# Mutating a minibinder against a Spirochaetota thioesterase domain

The site on this target, a thioesterase domain-containing protein from unclassified Spirochaetota, poses a mixed chemical problem. Hydrophobic side chains from a helix and both chain ends lie among polar backbone groups, so a binder must cover the former without stranding the latter. All structures and changes in binding described here are computed, not measured.

Target: MDILELKPGYSSVTMTVKDEHLNAAECCHGGVIFSLADVAFALACNSHGTLAVALEMSISFLKAVPPGETITAFCTERHKGKSTGSYTIEVTDSTQNLVALLKTTAFRKGTSLFHIS

Starting design, a 93-residue helical minibinder: SEDIRERFEELKKALQKLREENEDDDDDDEVDEEDVEEAESLASELLEALGEYNSYQASFFEAILKAASKSSDGEIILLLFAILIQLLAQALQ

Modelled complex:
Amino acid sequence: MDILELKPGYSSVTMTVKDEHLNAAECCHGGVIFSLADVAFALACNSHGTLAVALEMSISFLKAVPPGETITAFCTERHKGKSTGSYTIEVTDSTQNLVALLKTTAFRKGTSLFHIS
Amino acid sequence: SEDIRERFEELKKALQKLREENEDDDDDDEVDEEDVEEAESLASELLEALGEYNSYQASFFEAILKAASKSSDGEIILLLFAILIQLLAQALQ
């Protein structure tokens, strides 16, 4: 897994699908695709320096992913409220076809991400 | 274990040192690379000592450390370590 980009309200993360990621149909398990998207979401929603937690995550699985494929999650902040953020995550394959789409909401706690007790 | 807690405290101190360097410098490209390397080494040692992460969490932590080592942006480096430390704090509870 590699972080390709991180900036305020945006992230991209990539991975290669291996045999350990496969379901019984020998395609990438939906949980693996979701987990990659969740990593991109965690990076983007915490990118403002305030500790953030997920409120809502909704996923549509749009295309099966074979082993050996590279998938990339792109998280974009669509709205930055006072205490909440709304995000879309697009997961694409190596030919830039959409394999999953997410809509997510984060709650930013009043705690600085840099406050380390 | 006390060894893991001591390693975690050392990592938190290393992050605080990087924060102070970034606040004192006008150019965020001037974060001390030796201090970044120390924080990375402490994080890697702590992750190895924990030894029981699932492979996906381990991949995420390794991706954070790799991104921090490649970045020349002090704000991004600090953000990555802060995210890592918050995730580790949750795992240790």

Mutations are always in the binder.

## 1. Position 64

The first variant changes I to Y at position 64, in helix 3, where isoleucine grazes target I3. Predicted binding deteriorates. The tyrosine reaches target V39 and L43, but binder Y56 loses contacts with target M1, S35 and V39, suggesting that the ring unsettles its neighbors.

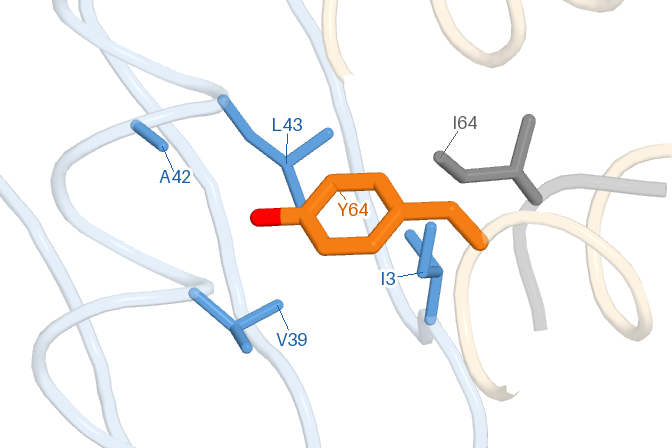
I to Y at position 64 near target I3, V39 and L43, with the old side chain gray, the new orange and target residues blue. Here and below, any dashes link polar atoms that lie close in one sampled model; a bond that most other predictions lack is treated as absent in the text.

## 2. Positions 26, 64 and 76

I to Y at position 64 returns with D to G at position 26, a loop residue without steady target contact, and I to K at position 76, which brushes target L6. With these in place, modelled binding is far weaker than for the starting design. Y64 meets target I3, V39 and L43, while G26 and K76 make no lasting contact. The added mutations apparently compound the tyrosine's cost.

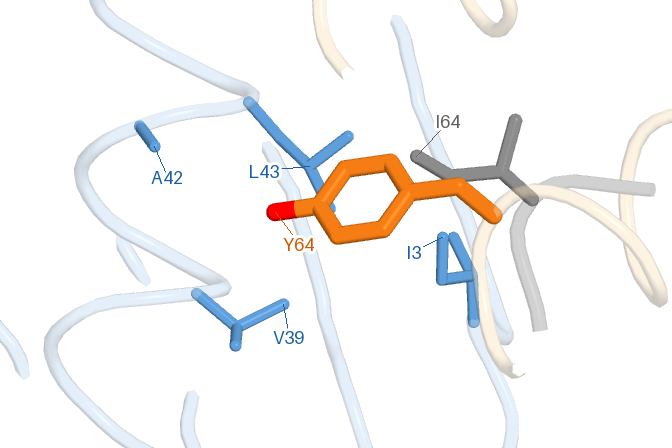
I to Y at position 64, with target I3, V39, A42 and L43.

## 3. Positions 60, 67 and 76

The mutations are F to L at position 60, A to L at position 67 and I to Y at position 76. The original residues touch target V39 and L43, I3, and (lightly) L6, respectively. Computed affinity is much lower. Y76 hydrogen-bonds to the target L6 backbone and L67 retains I3, but binder L60 and I83 both lose target L43. Uncovering that leucine may contribute.

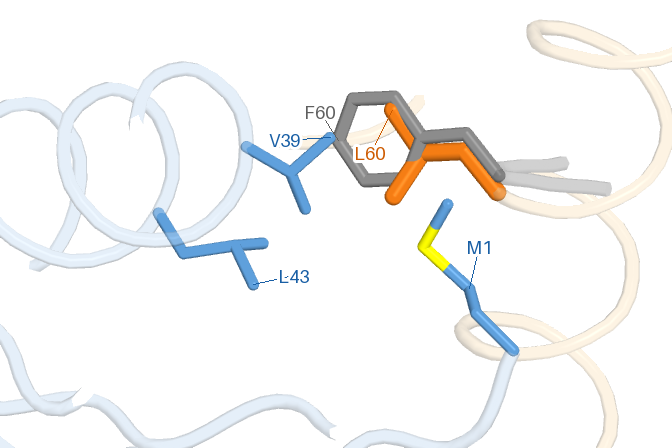
F to L at position 60, with target M1, V39 and L43.

## 4. Positions 12, 55 and 60

F to L at position 60 is combined with K to W at position 12 and S to W at position 55. K12 lies against target I116 and hydrogen-bonds to the S117 backbone; S55 skims target E20. Affinity is estimated to be far below that of the starting design. No reliable complex emerges, so the cause remains unresolved.

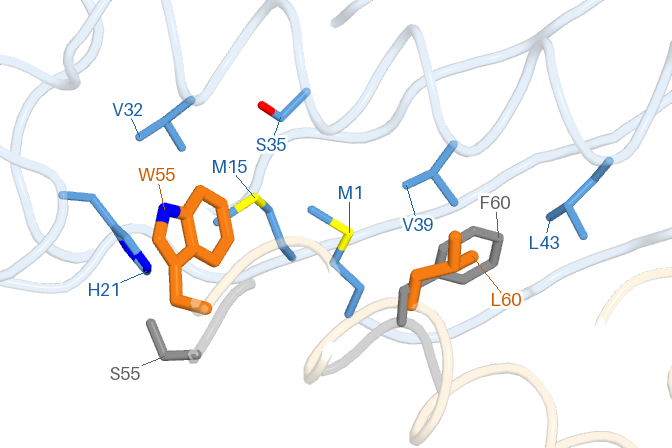
S to W at position 55 and F to L at position 60, with target residues including H21, S35, V39 and L43.

## 5. Position 82

A to S at position 82 alters a helix 4 residue nestled against target L113 and F114. Binding deteriorates in the model. Serine keeps both neighbors, but binder Q86 loses its hydrogen bonds to the target L113 and H115 backbone. A hydroxyl is probably costly to bury in this nonpolar spot.

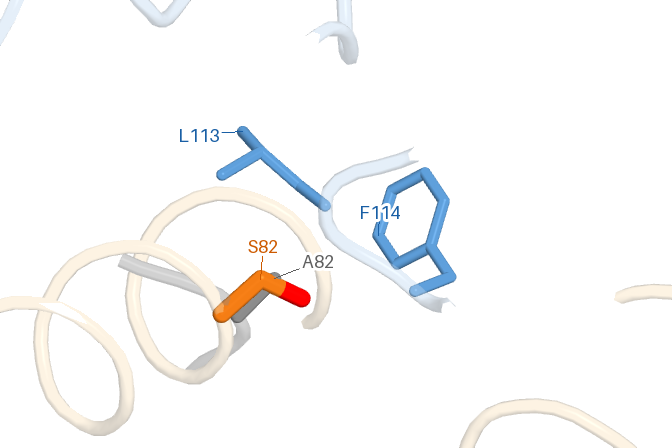
A to S at position 82, with target L113 and F114.

## 6. Positions 56, 79 and 82

A to S at position 82 recurs with Y to P at position 56 and L to V at position 79. Y56 touches target M1, S35 and V39 and bonds to the S35 and L36 backbone; L79 touches target L6 and S47. Predicted binding is weaker than for the starting design. P56 disengages and V79 retains only S47, although the serine alone could account for a decline.

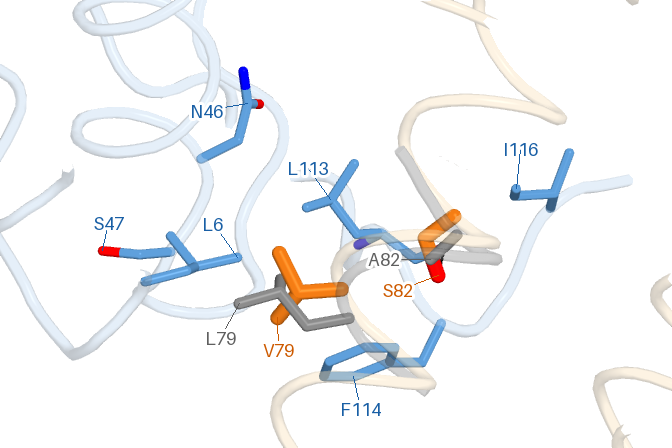
L to V at position 79 and A to S at position 82, with target L6, S47, L113 and F114.

## 7. Position 76

I to K at position 76, beside target L6, is now tested alone. Computed affinity is similar to the starting design's, which remains the best design so far. Lysine also just brushes L6, and its charge can presumably stay in solvent. The steep decline in variant 2 therefore seems to involve G26 or the combination.

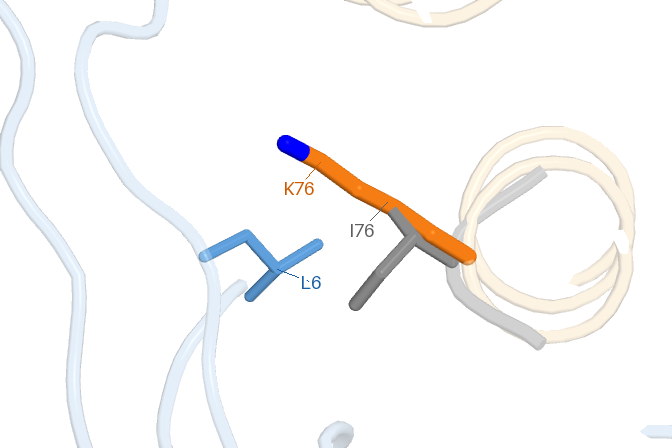
I to K at position 76, with target L6.

## 8. Positions 63, 64 and 79

This variant carries A to P at position 63, I to D at position 64 and L to E at position 79. A63 rests on target M1 and I3, I64 grazes I3, and L79 meets L6 and S47. Estimated affinity is far lower, and the binder's placement is uncertain. Proline could disrupt helix 3, and carboxylates are poor partners for hydrophobic surface.

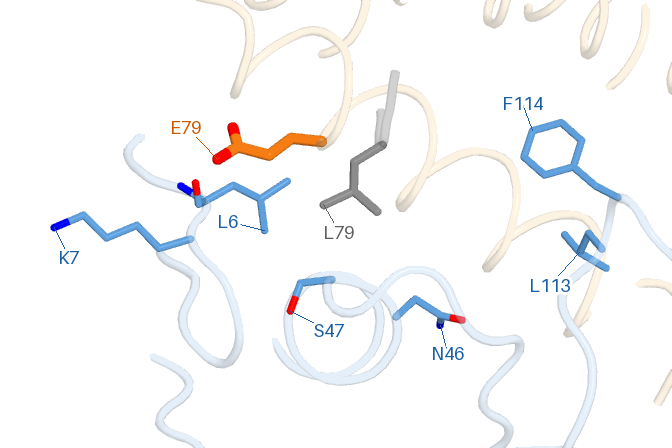
L to E at position 79, with target residues including L6, N46 and S47.

## 9. Positions 12, 19 and 67

The mutations are K to S at position 12, R to K at position 19 and A to I at position 67. The old residues contact target I116 and S117, F114, and I3, respectively. Predicted binding deteriorates sharply, with no dependable structure. Shorter helix 1 side chains might release the target's tail, or isoleucine might crowd I3.

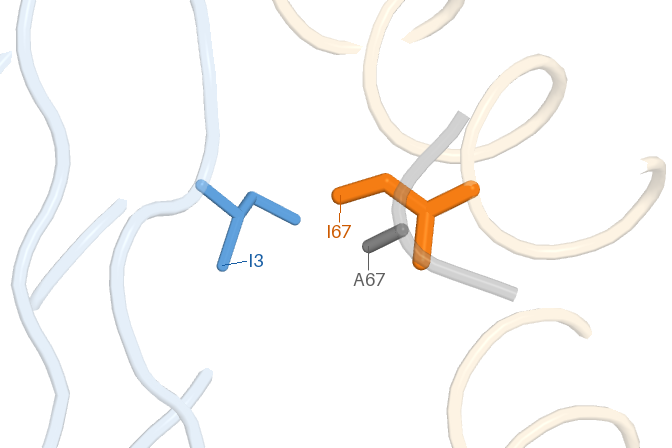
A to I at position 67, with target I3.

## 10. Positions 60, 67 and 80

F to G at position 60, A to L at position 67 and L to E at position 80 replace residues covering target V39 and L43, I3, and L6, respectively. With these in place, modelled binding is far weaker. The complex is poorly defined, plausibly because glycine removes a ring and glutamate brings charge to a nonpolar patch.

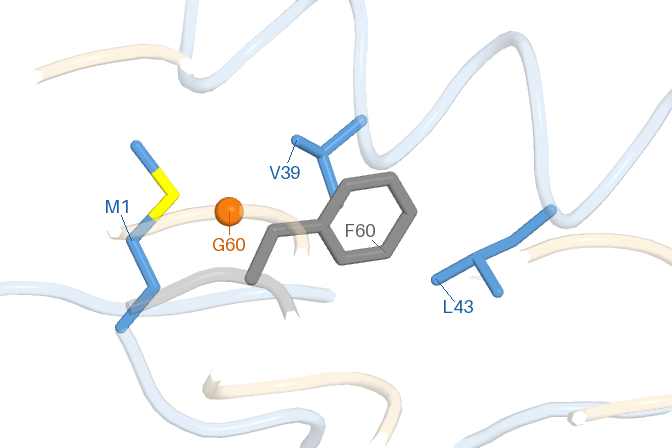
F to G at position 60, with target M1, V39 and L43.

## 11. Positions 75, 79 and 80

Helix 4 receives E to Y at position 75, L to V at position 79 and L to Y at position 80. E75 has no stable contact, L79 touches target L6 and S47, and L80 touches L6. Computed affinity is higher, making this the best design so far, and all three mutations carry forward.

Y75 hydrogen-bonds to the backbone of target S47, H48 and G49 and leans on S47 and F114. V79 meets target F114, while Y80 spans target I3, L6 and L43. The tyrosines seem to supply both polar pairing and broader hydrophobic coverage, although individual contributions are not separated.

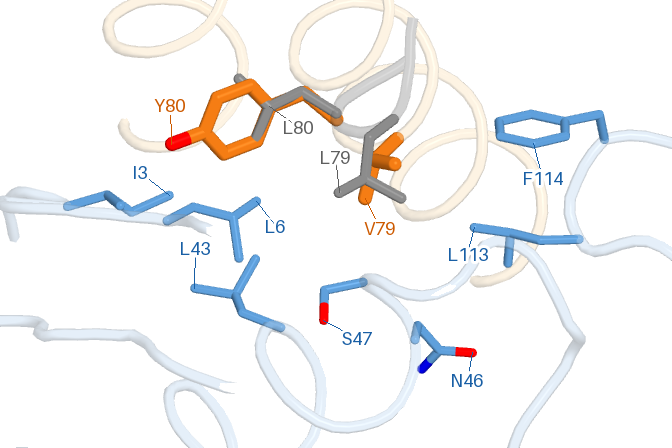
L to V at position 79 and L to Y at position 80, with target I3, L6, L43, S47 and F114.

## 12. Positions 26, 83 and 85

D to G at position 26, away from the interface, accompanies I to V at position 83 and I to F at position 85. I83 contacts target L43, N46 and L113, and I85 contacts I116. Affinity is estimated to be lower than that of variant 11. The binder shifts, V83 trades target L113 for A42, and F85 keeps I116. Altered side-chain sizes may seat helix 4 less well.

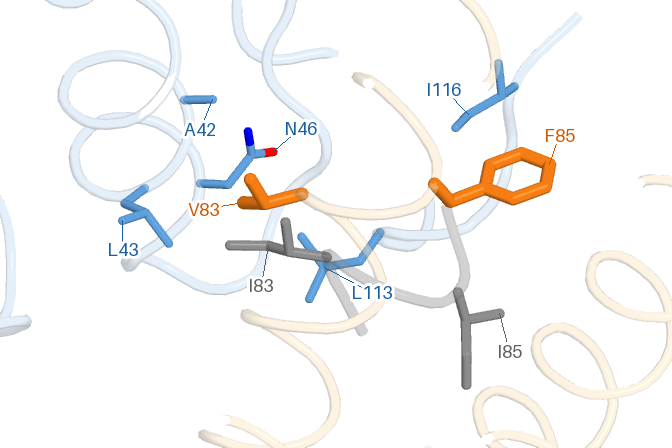
I to V at position 83 and I to F at position 85, with target A42, L43, N46, L113 and I116.

## 13. Positions 59, 66 and 90

The mutations are S to P at position 59, K to R at position 66 and Q to A at position 90. S59 skims target M1, K66 forms a salt bridge with target D2, and Q90 has no steady partner. Predicted binding improves, and all three enter the best design so far.

R66 keeps the salt bridge and adds a hydrogen bond to the target M1 backbone, as its branched guanidinium group allows. P59 and A90 gain no contacts, and binder Y56 loses its backbone hydrogen bonds to the target. Arginine is thus a plausible, unproven source of the gain.

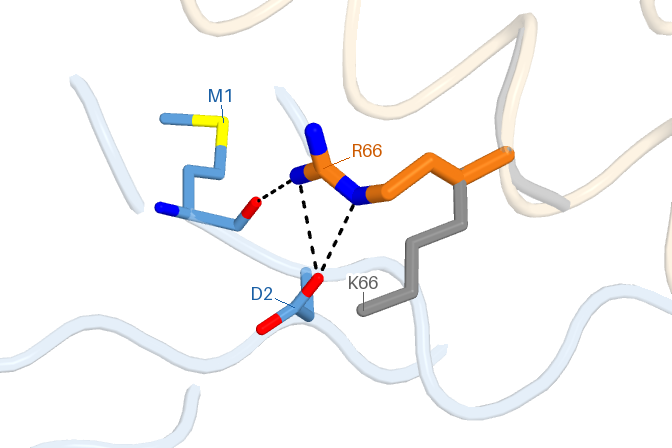
K to R at position 66, with target M1 and D2.

## 14. Positions 8, 80 and 89

This variant has F to Y at position 8, Y to H at position 80 and A to S at position 89. F8 grazes target I116, Y80 covers I3, L6 and L43, and A89 lacks steady contact. Modelled binding is weaker than for variant 13. Y8 and S89 only brush the target's tail, while H80 retains just L6. The smaller, more polar ring probably leaves hydrophobic surface exposed.

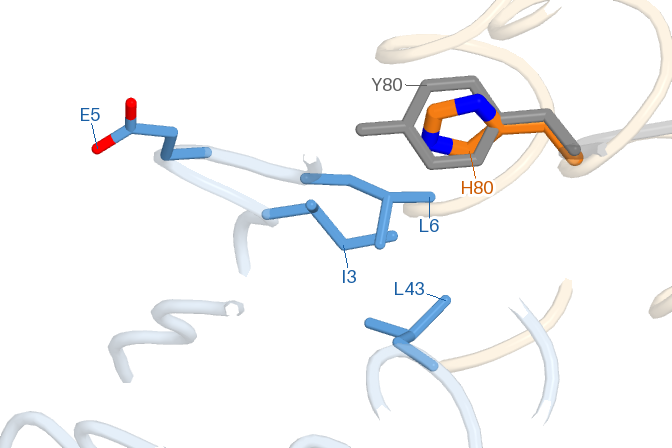
Y to H at position 80, with target I3, L6 and L43.

## 15. Positions 64, 75 and 80

I to R at position 64, near target I3, joins Y to F at position 75 and Y to R at position 80. Y75 bonds to the target S47–G49 backbone, and Y80 covers I3, L6 and L43. Computed affinity is much lower, with no trustworthy binding mode. Phenylalanine lacks the hydroxyl for those bonds, and the arginines may bring charge against nonpolar surface.

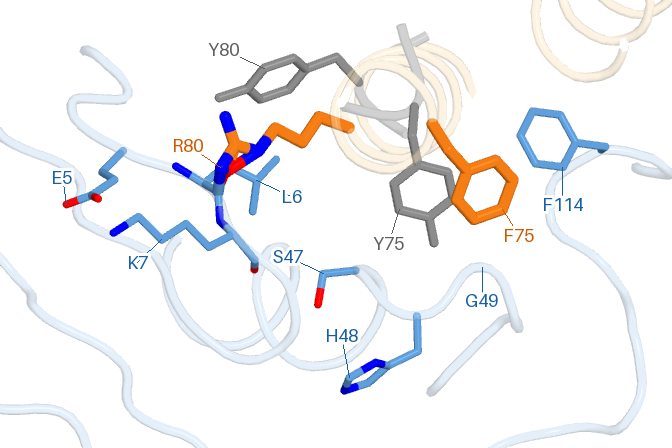
Y to F at position 75 and Y to R at position 80, with target L6, S47, H48, G49 and F114.

## 16. Position 86

Q to N at position 86 shortens a residue that touches target L51 and hydrogen-bonds to the L113 and H115 backbone. Affinity is estimated to be higher than that of variant 13, so this becomes the best design so far. N86 keeps only the L113 bond, and the contacts do not explain the gain. A shorter amide may cost less to immobilize.

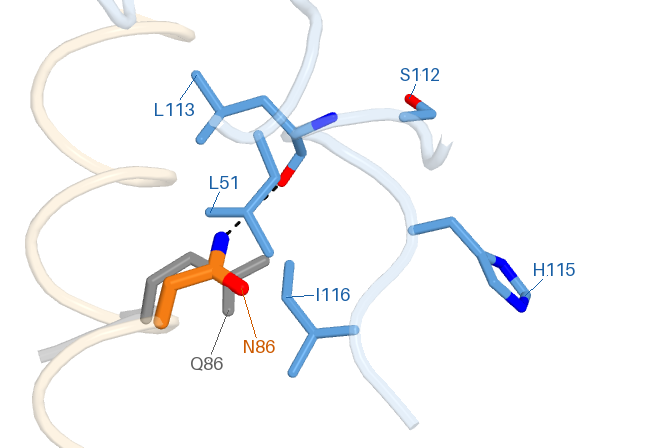
Q to N at position 86, with target L51, L113 and H115.

## 17. Positions 64, 69 and 93

I to Y at position 64, beside target I3, is combined with S to Q at position 69 and Q to N at position 93, both lacking steady target contact. Predicted binding deteriorates greatly relative to variant 16, and no clear complex forms. The tyrosine is suspect given variant 1, but may not explain the whole loss.

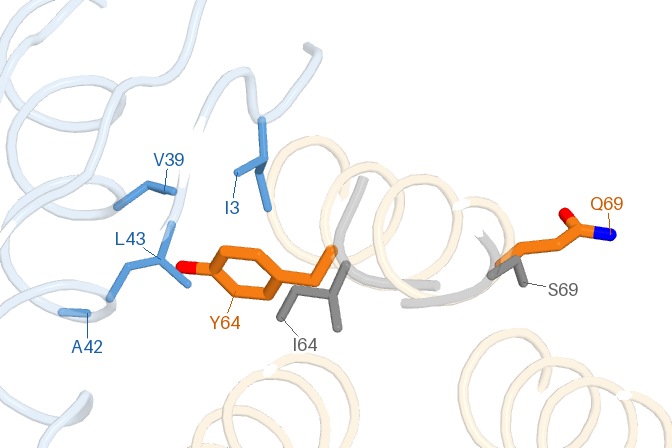
I to Y at position 64 and S to Q at position 69, with target I3, V39 and L43.

## 18. Positions 19, 64 and 76

The mutations are R to Y at position 19, I to M at position 64 and I to D at position 76. R19 lies on target F114 and bonds to its backbone, I64 grazes I3, and I76 now rests on L6. With these in place, modelled binding is far weaker and the placement unreliable. Losing the arginine's bond or putting a carboxylate beside L6 could each contribute.

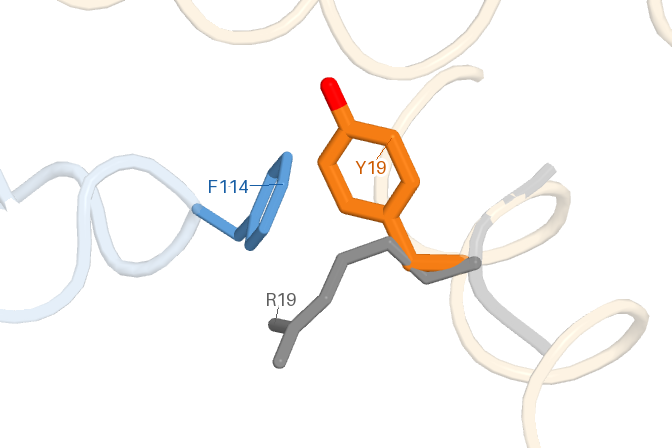
R to Y at position 19 near target F114, with the variant laid onto the earlier design's pose.

## The final design and what the target favors

Variant 16, which combines its own mutation with those of variants 11 and 13, is best overall. Its interface is confidently modelled, and its predicted binding is far stronger than the starting design's.

Final design: SEDIRERFEELKKALQKLREENEDDDDDDEVDEEDVEEAESLASELLEALGEYNSYQAPFFEAILRAASKSSDGYIILVYFAILINLLAAALQ

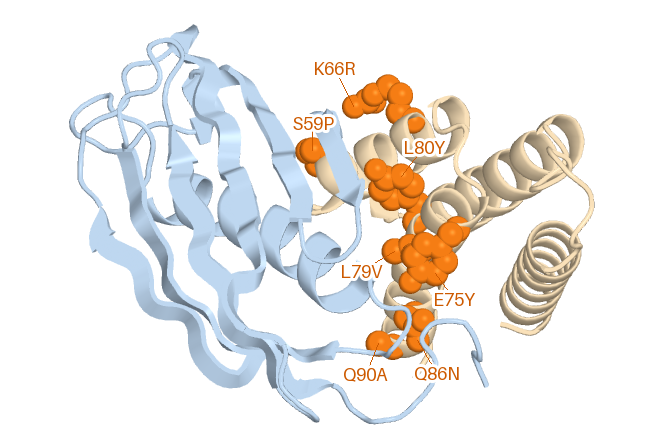
The final complex, with the target pale blue, the binder pale orange and side chains that differ from the start as orange spheres.

The predictions favor broad nonpolar coverage of target M1, I3, L6, V39 and L43, provided by aromatic F60 and Y80, small A63 and A67, and aliphatic I76 and I83. Target L113, F114 and I116 are matched by binder L78, V79, A82 and I85, aided by F8 and K12. Around these patches, the favored polar groups reach target backbone: Y75 to S47–G49, R19 to F114, N86 to L113, and R66 to M1 alongside its salt bridge with D2.

Single mutations argue against tyrosine at position 64 and serine at position 82. Combined mutations suggest, less firmly, avoiding smaller residues at position 60, larger ones at position 67, any replacement of I64, and charge at positions 79 and 80. Fit appears to matter more than added contacts, since Y64 gains partners while lowering predicted affinity and N86 sheds them while raising it.